The target is a DUF1795 domain-containing protein from unclassified Chloroflexota.

Target sequence: MLSACAASATPVPADAPTPTPVPSTATEVSLPTATQPGPSFEPDAYRDEVAGYEFDHPASWFVGPVQQYSRGGVTAFTSWERPTDVLPGEAPPGETRLDATVQLWDPKGDLEAFVAQRMTAWDASGIGILSQEEWTLRDGRAARAFIVAGSDGAQGYFFFTTLGDDYLVLSGSGDLTLLAEIAHTVRPLTTP

Starting binder sequence: MEDYKFIFKLPILFNGKLRELEVYKNKKTSKFYVKVRDEDGEVVAEPALPDWQLEELLQINID

Predicted structure:
Amino acid sequence: MLSACAASATPVPADAPTPTPVPSTATEVSLPTATQPGPSFEPDAYRDEVAGYEFDHPASWFVGPVQQYSRGGVTAFTSWERPTDVLPGEAPPGETRLDATVQLWDPKGDLEAFVAQRMTAWDASGIGILSQEEWTLRDGRAARAFIVAGSDGAQGYFFFTTLGDDYLVLSGSGDLTLLAEIAHTVRPLTTP
Amino acid sequence: MEDYKFIFKLPILFNGKLRELEVYKNKKTSKFYVKVRDEDGEVVAEPALPDWQLEELLQINID
């Protein structure tokens, strides 16, 4: 039977398609065209002279020693002073943690291929993407960021960009908005 | 743990001592499970680590 609004029996009520799925929080605060003042924290610059990158983090944070794993060192940045133990873990309540690493991966220098592989690995492990963002860093490089969660409900922030033929990966937990602000400061080393 | 597959292990410092982190993954749900063993092979901890963090740790330790 057709009603007088048979066209309204369209399979989908109208509507302009949302250009992206509705993410929890991150999309609303990330408009790459807006000029932003500097970060919301007092900055201290971390410089990796060997790998060739730097970024700002809160000056009150603690920079841990490099922690060695089989594929390279991880430098941890924490809002609290932590012991020298090298156990991965969530930040305590009210605290934030960020890990920085340089990862060698094939194909070389292909950010989208690298990110696609990581998204595949997350999916295979039951880790869902809650939101994602793309932007251009201050130096013109592409960047991708994600908020993810496993079945345990724990949320993590990830940031990816290229570093020559390799990849810079920042990851962490706690104040995800702050982590995104830190990631937006990633830049190559300044030269004299 | 018939439902779990061993994935990798990694030396760590835990409570100031060298320990071994063993990482497992559920065959059906893909959820991670970890143990920390002492030098005698005894389990001294089973910490609750986020799955996303264990996946990242796997990525930086692929053989």
């Amino acid at each position: 039977m057709l009603s007088a609004c048979a066209a309204s029996a369209t399979p989908v009520p109208a509507d302009a398609p949302t250009p992206t799925p509705v993410p929890s929080t991150a999309t609303e605060v990330s408009l790459p065209t807006a000029t932003q003042p500097g970060p919301s924290f007092e900055p201290d610059a971390y410089r990796d002279e060997v790998a060739g990158y730097e970024f700002d983090h809160p000056a009150s944070w603690f920079v841990g020693p490099v922690q060695q794993y089989s594929r390279g060192g991880v430098t941890a940045f924490t809002s609290w002073e932590r012991p020298t133990d090298v156990l991965p873990g969530e930040a305590p309540p009210g605290e934030t943690r960020l890990d920085a690493t340089v990862q060698l991966w094939d194909p070389k220098g292909d950010l989208e291929a690298f990110v696609a592989q990581r998204m595949t690995a997350w999916d295979a492990s039951g880790i869902g993407i809650l939101s994602q963002e793309e932007w251009t860093l201050r130096d013109g490089r592409a960047a991708r960021a994600f908020i993810v969660a496993g079945s345990d409900g724990a949320q993590g922030y990830f940031f990816f960009t290229t570093l020559g033929d390799d990849y810079l990966v920042l990851s962490g937990s706690g104040d995800l908005t702050l982590l995104a602000e830190i990631a937006h400061t990633v830049r190559p080393l300044t030269t004299p | 743990m018939e439902d779990y597959k061993f994935i990798f292990k990694l030396p760590i410092l835990f409570n100031g001592k060298l320990r071994e982190l063993e990482v497992y993954k559920n065959k059906k749900t893909s959820k991670f499970y970890v143990k920390v063993r002492d030098e005698d092979g005894e389990v001294v901890a089973e910490p609750a680590l986020p799955d996303w963090q264990l996946e990242e740790l796997l990525q930086i330790n692929i053989d």

All structures here, and all effects on binding, are computed predictions rather than measurements.

The first step makes the substitutions E55W and E56R in the binder's helix. E55 lies against target A121 and I127 and hydrogen-bonds to S125. Binder E56 forms a salt bridge with target R118, hydrogen-bonds to Q103 and touches F158. Bearing both substitutions, the binder is predicted to bind far less strongly, so the starting design remains the incumbent, the best so far. The variant cannot be placed reliably on the target. Arginine may be repelled by target R118, and tryptophan may fit poorly where glutamate met S125.

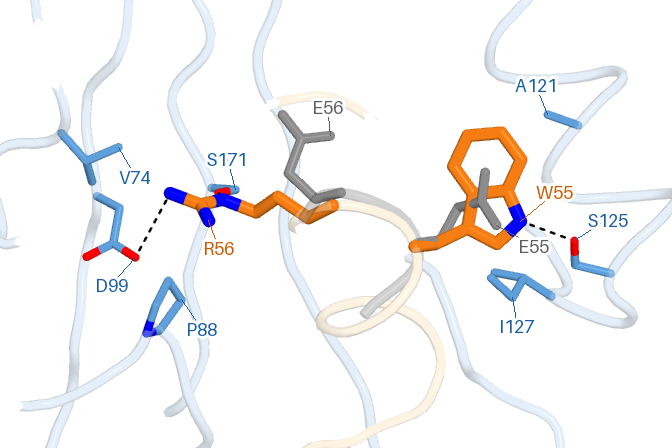
E55W and E56R are shown near target D99, A121, S125 and I127, with old side chains gray, new ones orange and target residues blue. Throughout, dashed lines are the polar contacts of just the one model drawn; only those that persist from model to model count as bonds in the text.

Next come A45M and N61V. Binder A45, on the fourth strand, has no lasting contact, while N61, on the helix, hydrogen-bonds to target S70. The pair boosts predicted affinity and is carried forward. V61 now rests on target Y69, and M45 makes no stable contact. The binder shifts, bringing its I12 and F14 onto Y69 in place of L10, while F14 also trades target L87 for Q67. Gathering nonpolar side chains around the tyrosine ring plausibly explains the gain, though neither substitution is tested alone.

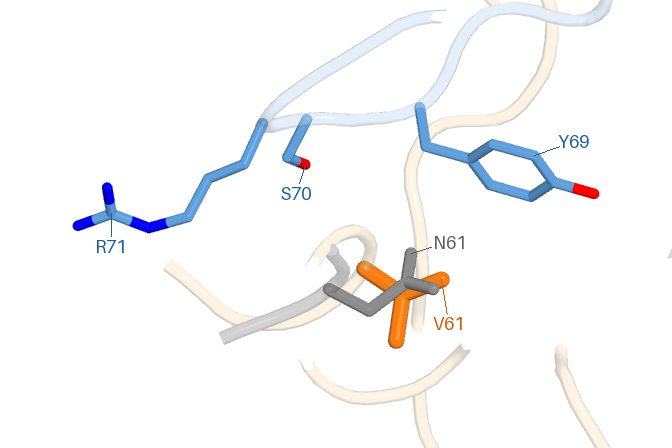
N61V is shown with target Y69, S70 and R71.

The third step combines N15K and E46R. Binder N15, in a loop, hydrogen-bonds to target Q67 and the backbone of Q68, whereas binder E46 has no regular partner. Relative to the incumbent, the pair is expected to be highly detrimental to binding, and it is dropped. Neither new residue holds on to the target, and the binder moves, taking its P50 off target E90 and its L57 off Y69. Losing the asparagine's hydrogen bonds may release an anchor.

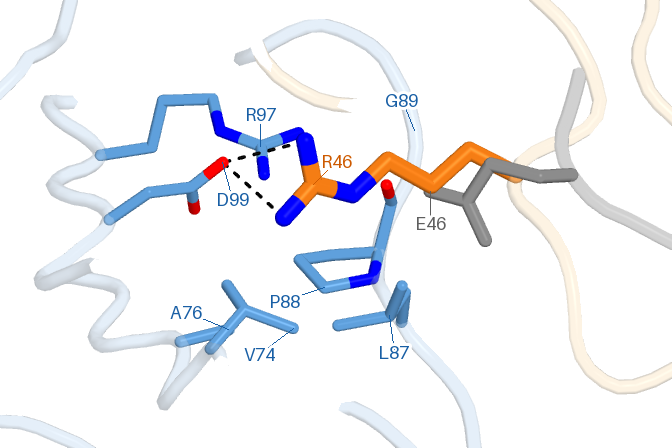
E46R is shown near target L87, P88 and R97, with the old binder superimposed on the new pose.

L57R and V61E replace two binder helix residues that both lean on target Y69. The variant is predicted to bind much worse, and the incumbent stays. R57 reaches target L87 and forms a salt bridge with D99, but also approaches the positive R97. E61 only grazes the target, and the binder shifts so that its F14 and N15 lose contacts with target Q67. A new salt bridge seems poor compensation for breaking up the nonpolar cover on Y69.

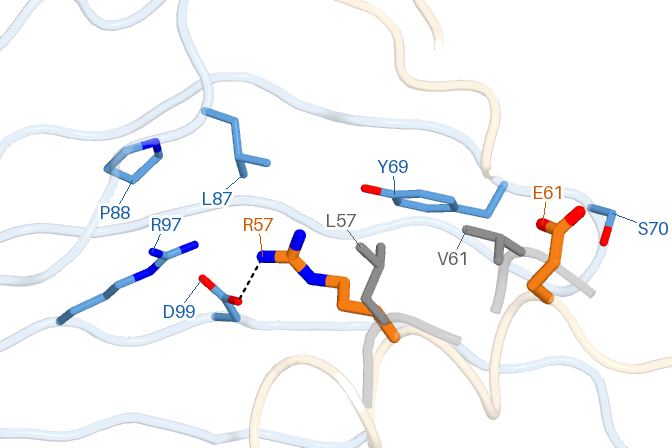
L57R and V61E are shown with target Y69, L87, R97 and D99.

The fifth step tries E46S and Q53N. Binder E46 has no settled contact, and Q53 only brushes target E90 and D99. The variant shows sharply reduced binding in the prediction and is set aside. No dependable bound arrangement emerges, and the sparse contacts of the old residues do not explain the loss.

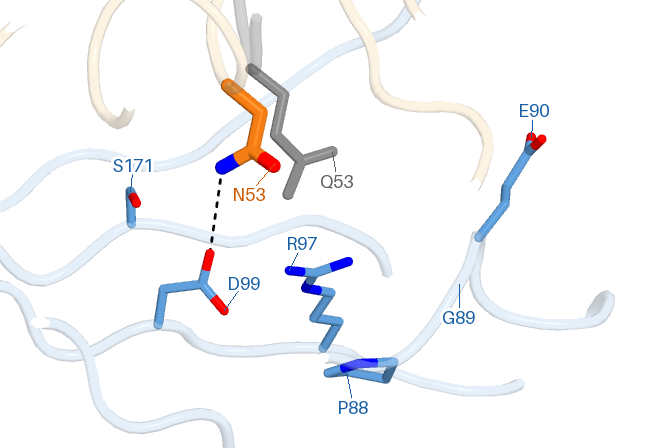
Q53N is shown with target P88, G89, E90 and D99.

E56R is now paired with D63F. Binder E56 still meets target Q103, R118 and F158, and the terminal D63 hydrogen-bonds through its backbone to target R71. With these introduced, computed affinity falls steeply, and neither is kept. Again the binder has no trustworthy placement. Both variants carrying E56R fare badly, which suggests that arginine is unsuitable here, although each has a second substitution.

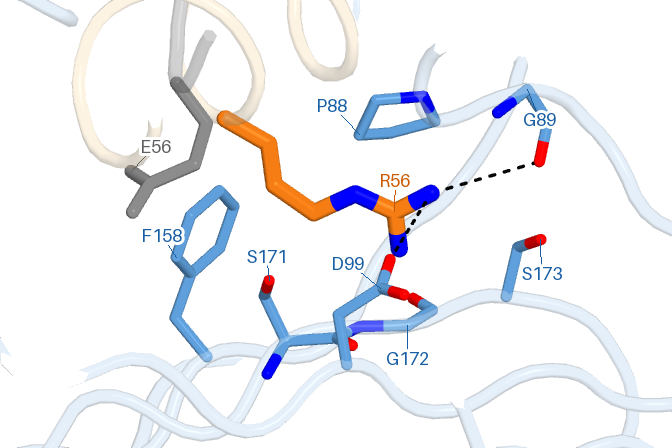
E56R is shown with target D99, F158 and S171.

N15D and Q53E each turn a binder amide into an acid. N15 hydrogen-bonds to target Q67 and Q68, and Q53 sits at the fringe of target E90 and D99. Bearing these substitutions, the binder is expected to bind far less strongly, so the incumbent stands. The prediction offers no reliable complex to inspect. E53 would bring negative charge toward the target's acids, and D15 lacks the amide group that can donate a hydrogen bond to a backbone carbonyl. Either could be responsible.

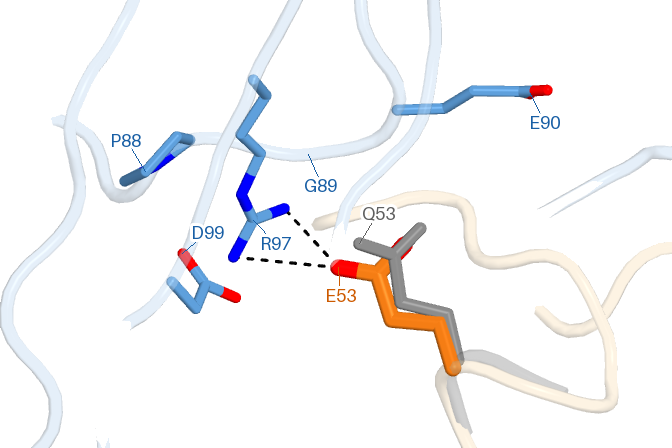
Q53E is shown with target E90, R97 and D99.

The eighth step makes I60A and I62W. Binder I60 nestles among target Y69, R71, T101 and Q103, with backbone hydrogen bonds to S70 and R71. Binder I62 just skims R71. The substitutions severely compromise predicted affinity and are discarded. A60 retains only Y69 and the backbone bond to R71, W62 bonds to R71 through its backbone, and binder I12 leaves Y69. Alanine probably underfills the space at position 60, with no new packing from the tryptophan ring to make up for it.

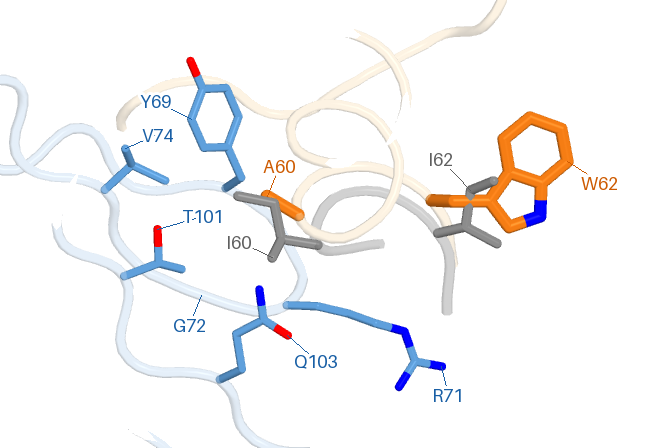
I60A and I62W are shown with target Y69, R71, T101 and Q103.

F14L and P47G alter the binder's strands. F14 lies on target Q67 and Y69, and P47 has a glancing contact with target G89. The pair is predicted to be beneficial for binding and gives the new incumbent. L14 keeps the same partners, while G47 has no persistent contact. Elsewhere, binder Q59 gains a hydrogen bond to target Q117, and binder E56 exchanges its salt bridge with target R118 for a hydrogen bond to S171, close to the acidic D99. A smaller side chain or a more flexible strand may let the binder settle differently, but the contacts give no clear cause.

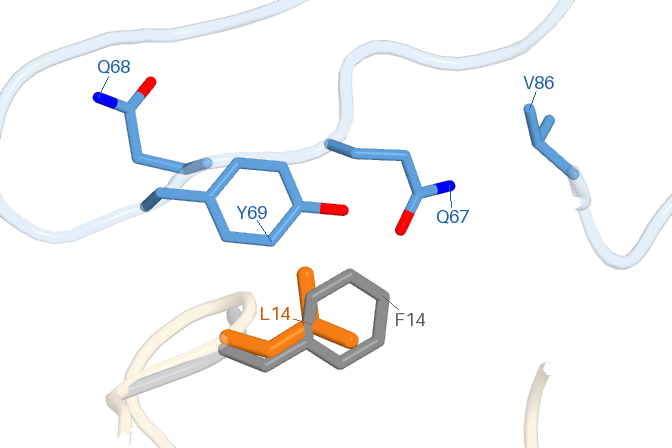
F14L is shown with target Q67, Q68, Y69 and V86.

The tenth step introduces E46M and D51F. Binder E46 now grazes target L87. Binder D51, at the start of the helix, touches target I127 and G150 and hydrogen-bonds to S151, despite the nearby acid D152. The variant is modelled to bind much worse and is not retained. M46 still only grazes L87. F51 lies on target S125 and I127 without the S151 bonds, and its binder neighbours P50, W52 and Q53 each lose a contact. The bulky ring may unseat this end of the helix.

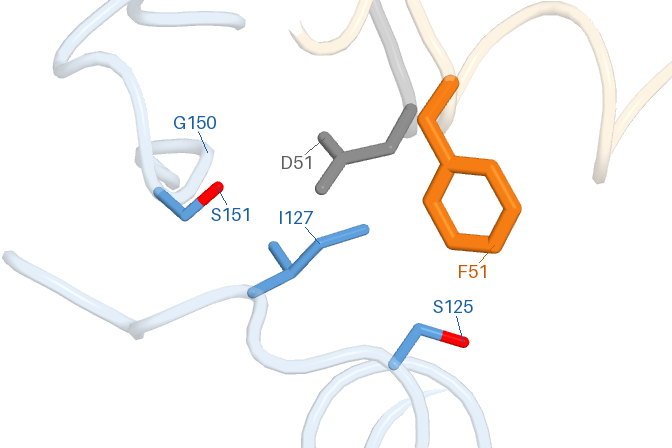
D51F is shown with target S125, I127, G150 and S151.

I12L and L49K follow. Binder I12 rests on target Y69, and binder L49 lightly touches target P88 and G89. The variant shows greatly reduced predicted binding, leaving the incumbent in place. L12 keeps the Y69 contact. K49 hydrogen-bonds to the backbone of target P88 but sits near R97, and binder E56 swings from target S171 back to Q103 and R118. Repulsion between lysine and R97 is a plausible cost, though the altered shape at position 12 could contribute.

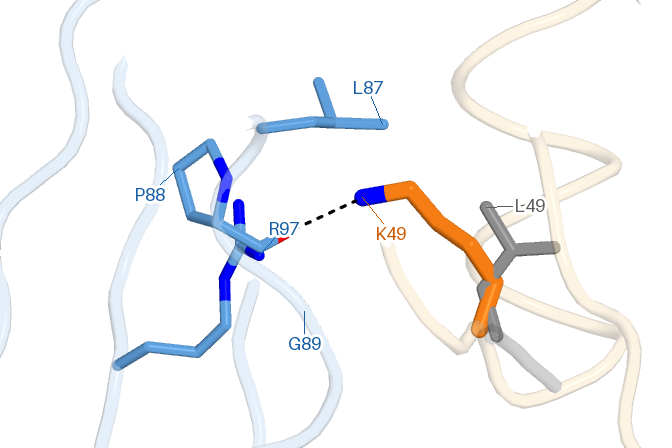
L49K is shown with target L87, P88, G89 and R97.

The twelfth step combines D40K, E46K, D51E and I60L. In the binder, D40 has no stable contact, E46 skims target L87, and D51 engages target I127, G150 and S151. Binder I60 sits against target Y69, R71, G72, T101 and Q103. With these introduced, predicted affinity rises, and all four pass into the incumbent.

K46 makes backbone-to-backbone hydrogen bonds with target D85 and L87 and lies against V86. E51 keeps the aspartate's contacts and adds a bond from its backbone to target D152. L60 retains packing with Y69, T101 and Q103 and the backbone bonds to S70 and R71, while K40 stays unengaged. Binder M45 gains target Y69 as I12 loses it, and binder L49 settles on target L87. Closer pairing of the fourth strand with the target's loop may drive the gain, but backbone bonds do not require lysine, and no single substitution can take the credit.

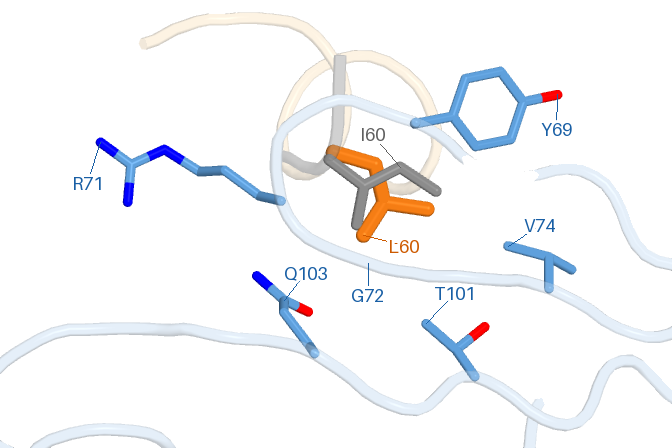
I60L is shown with target Y69, R71, T101 and Q103.

Next are L13F and K31D. Binder L13 brushes target Q68, Y69 and S70, while binder K31 forms a salt bridge with target E90 and touches D152. Bearing this pair, the binder is predicted to bind with roughly unchanged strength, and the incumbent is kept. F13 remains peripheral, and D31 loses the lysine's contacts. The salt bridge appears dispensable, perhaps because water competes well for such charges.

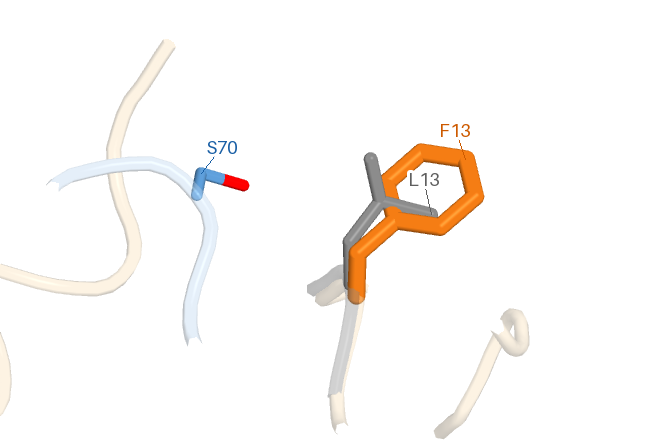
L13F is shown beside target S70.

L13Y is then tried with E51I. Binder L13 has only its marginal contacts, whereas E51 touches target I127 and G150 and hydrogen-bonds to S151 and D152. The substitutions leave computed affinity about the same and are not adopted. Y13 stays at the margin. I51 loses the S151 bonds but lies against I127, G150 and D152, keeping its backbone bond to D152. Added packing and relief of charge repulsion may offset the loss. This suggests that missing S151 bonds alone do not explain the earlier result with D51F.

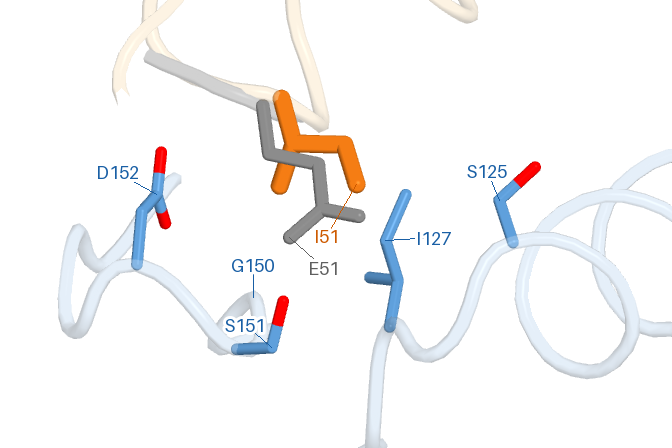
E51I is shown with target I127, G150, S151 and D152.

L14F, M45A, K46E and L60I return four binder positions to their starting residues. L14 touches target Q67 and Y69, and M45 touches those and L87. K46 pairs with the target backbone at D85 and L87, and L60 meets target Y69, T101 and Q103. Relative to the incumbent, the set is predicted to be detrimental to binding and is left behind. F14 adds target L87, but A45 keeps only L87, E46 loses the backbone pairing, and I60 trades packing on T101 for R71. A looser grip by the fourth strand is a reasonable explanation, although the four effects cannot be separated.

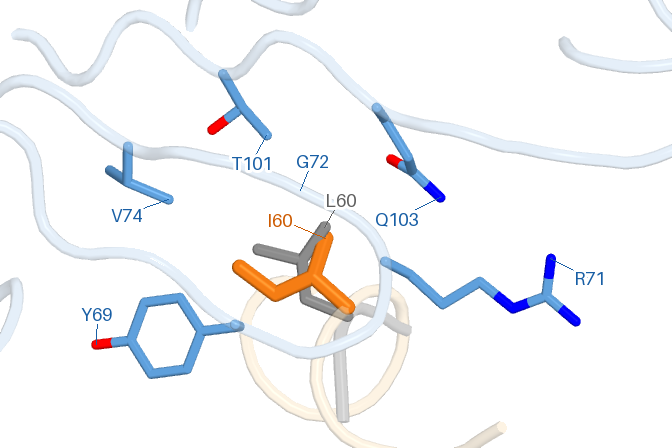
L60I is shown with target Y69, R71, T101 and Q103.

The best design overall is therefore the incumbent from the twelfth step. It carries F14L, D40K, A45M, E46K, P47G, D51E, I60L and N61V, and is predicted to bind far better than the start, with a confidently modelled interface.

Final binder sequence: MEDYKFIFKLPILLNGKLRELEVYKNKKTSKFYVKVRDEKGEVVMKGALPEWQLEELLQLVID

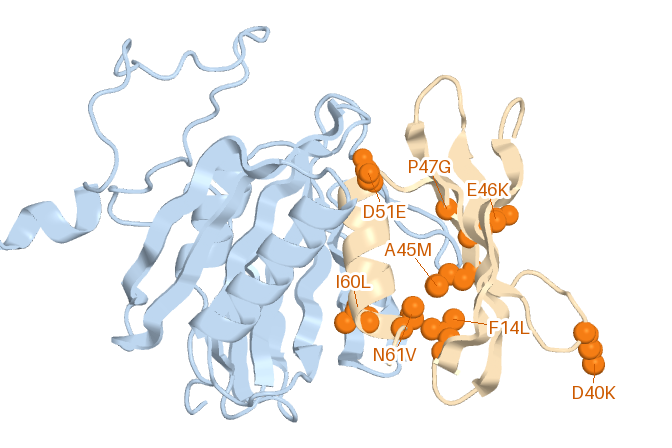
The final complex is shown with the target pale blue, the binder pale orange and side chains that differ from the start as orange spheres.

The predictions favor a binder that surrounds target Y69 with nonpolar side chains, here L14, M45, L57, L60 and V61, with something larger than alanine at position 60. Binder W52 lies against target V148, F158 and their neighbours and looks like another anchor, though it is never substituted. The favored polar residues are an asparagine at binder position 15 for target Q67 and Q68, a glutamine at 53 for the P88 backbone, and glutamates at 55 and 56 for S125 and S171. The binder's backbone at position 46 does best paired with target D85 and L87.

Binder position 51 accommodates an acid or isoleucine, position 13 accepts aromatic rings, and the salt bridge from position 31 seems optional. Because substitutions always come in groups, the cautions are inferences. The predictions disfavor charges at binder positions 57 and 61, positive side chains near target R97, arginine at binder position 56, bulky rings at 51 or 55, and replacement of the binder's N15 or Q53.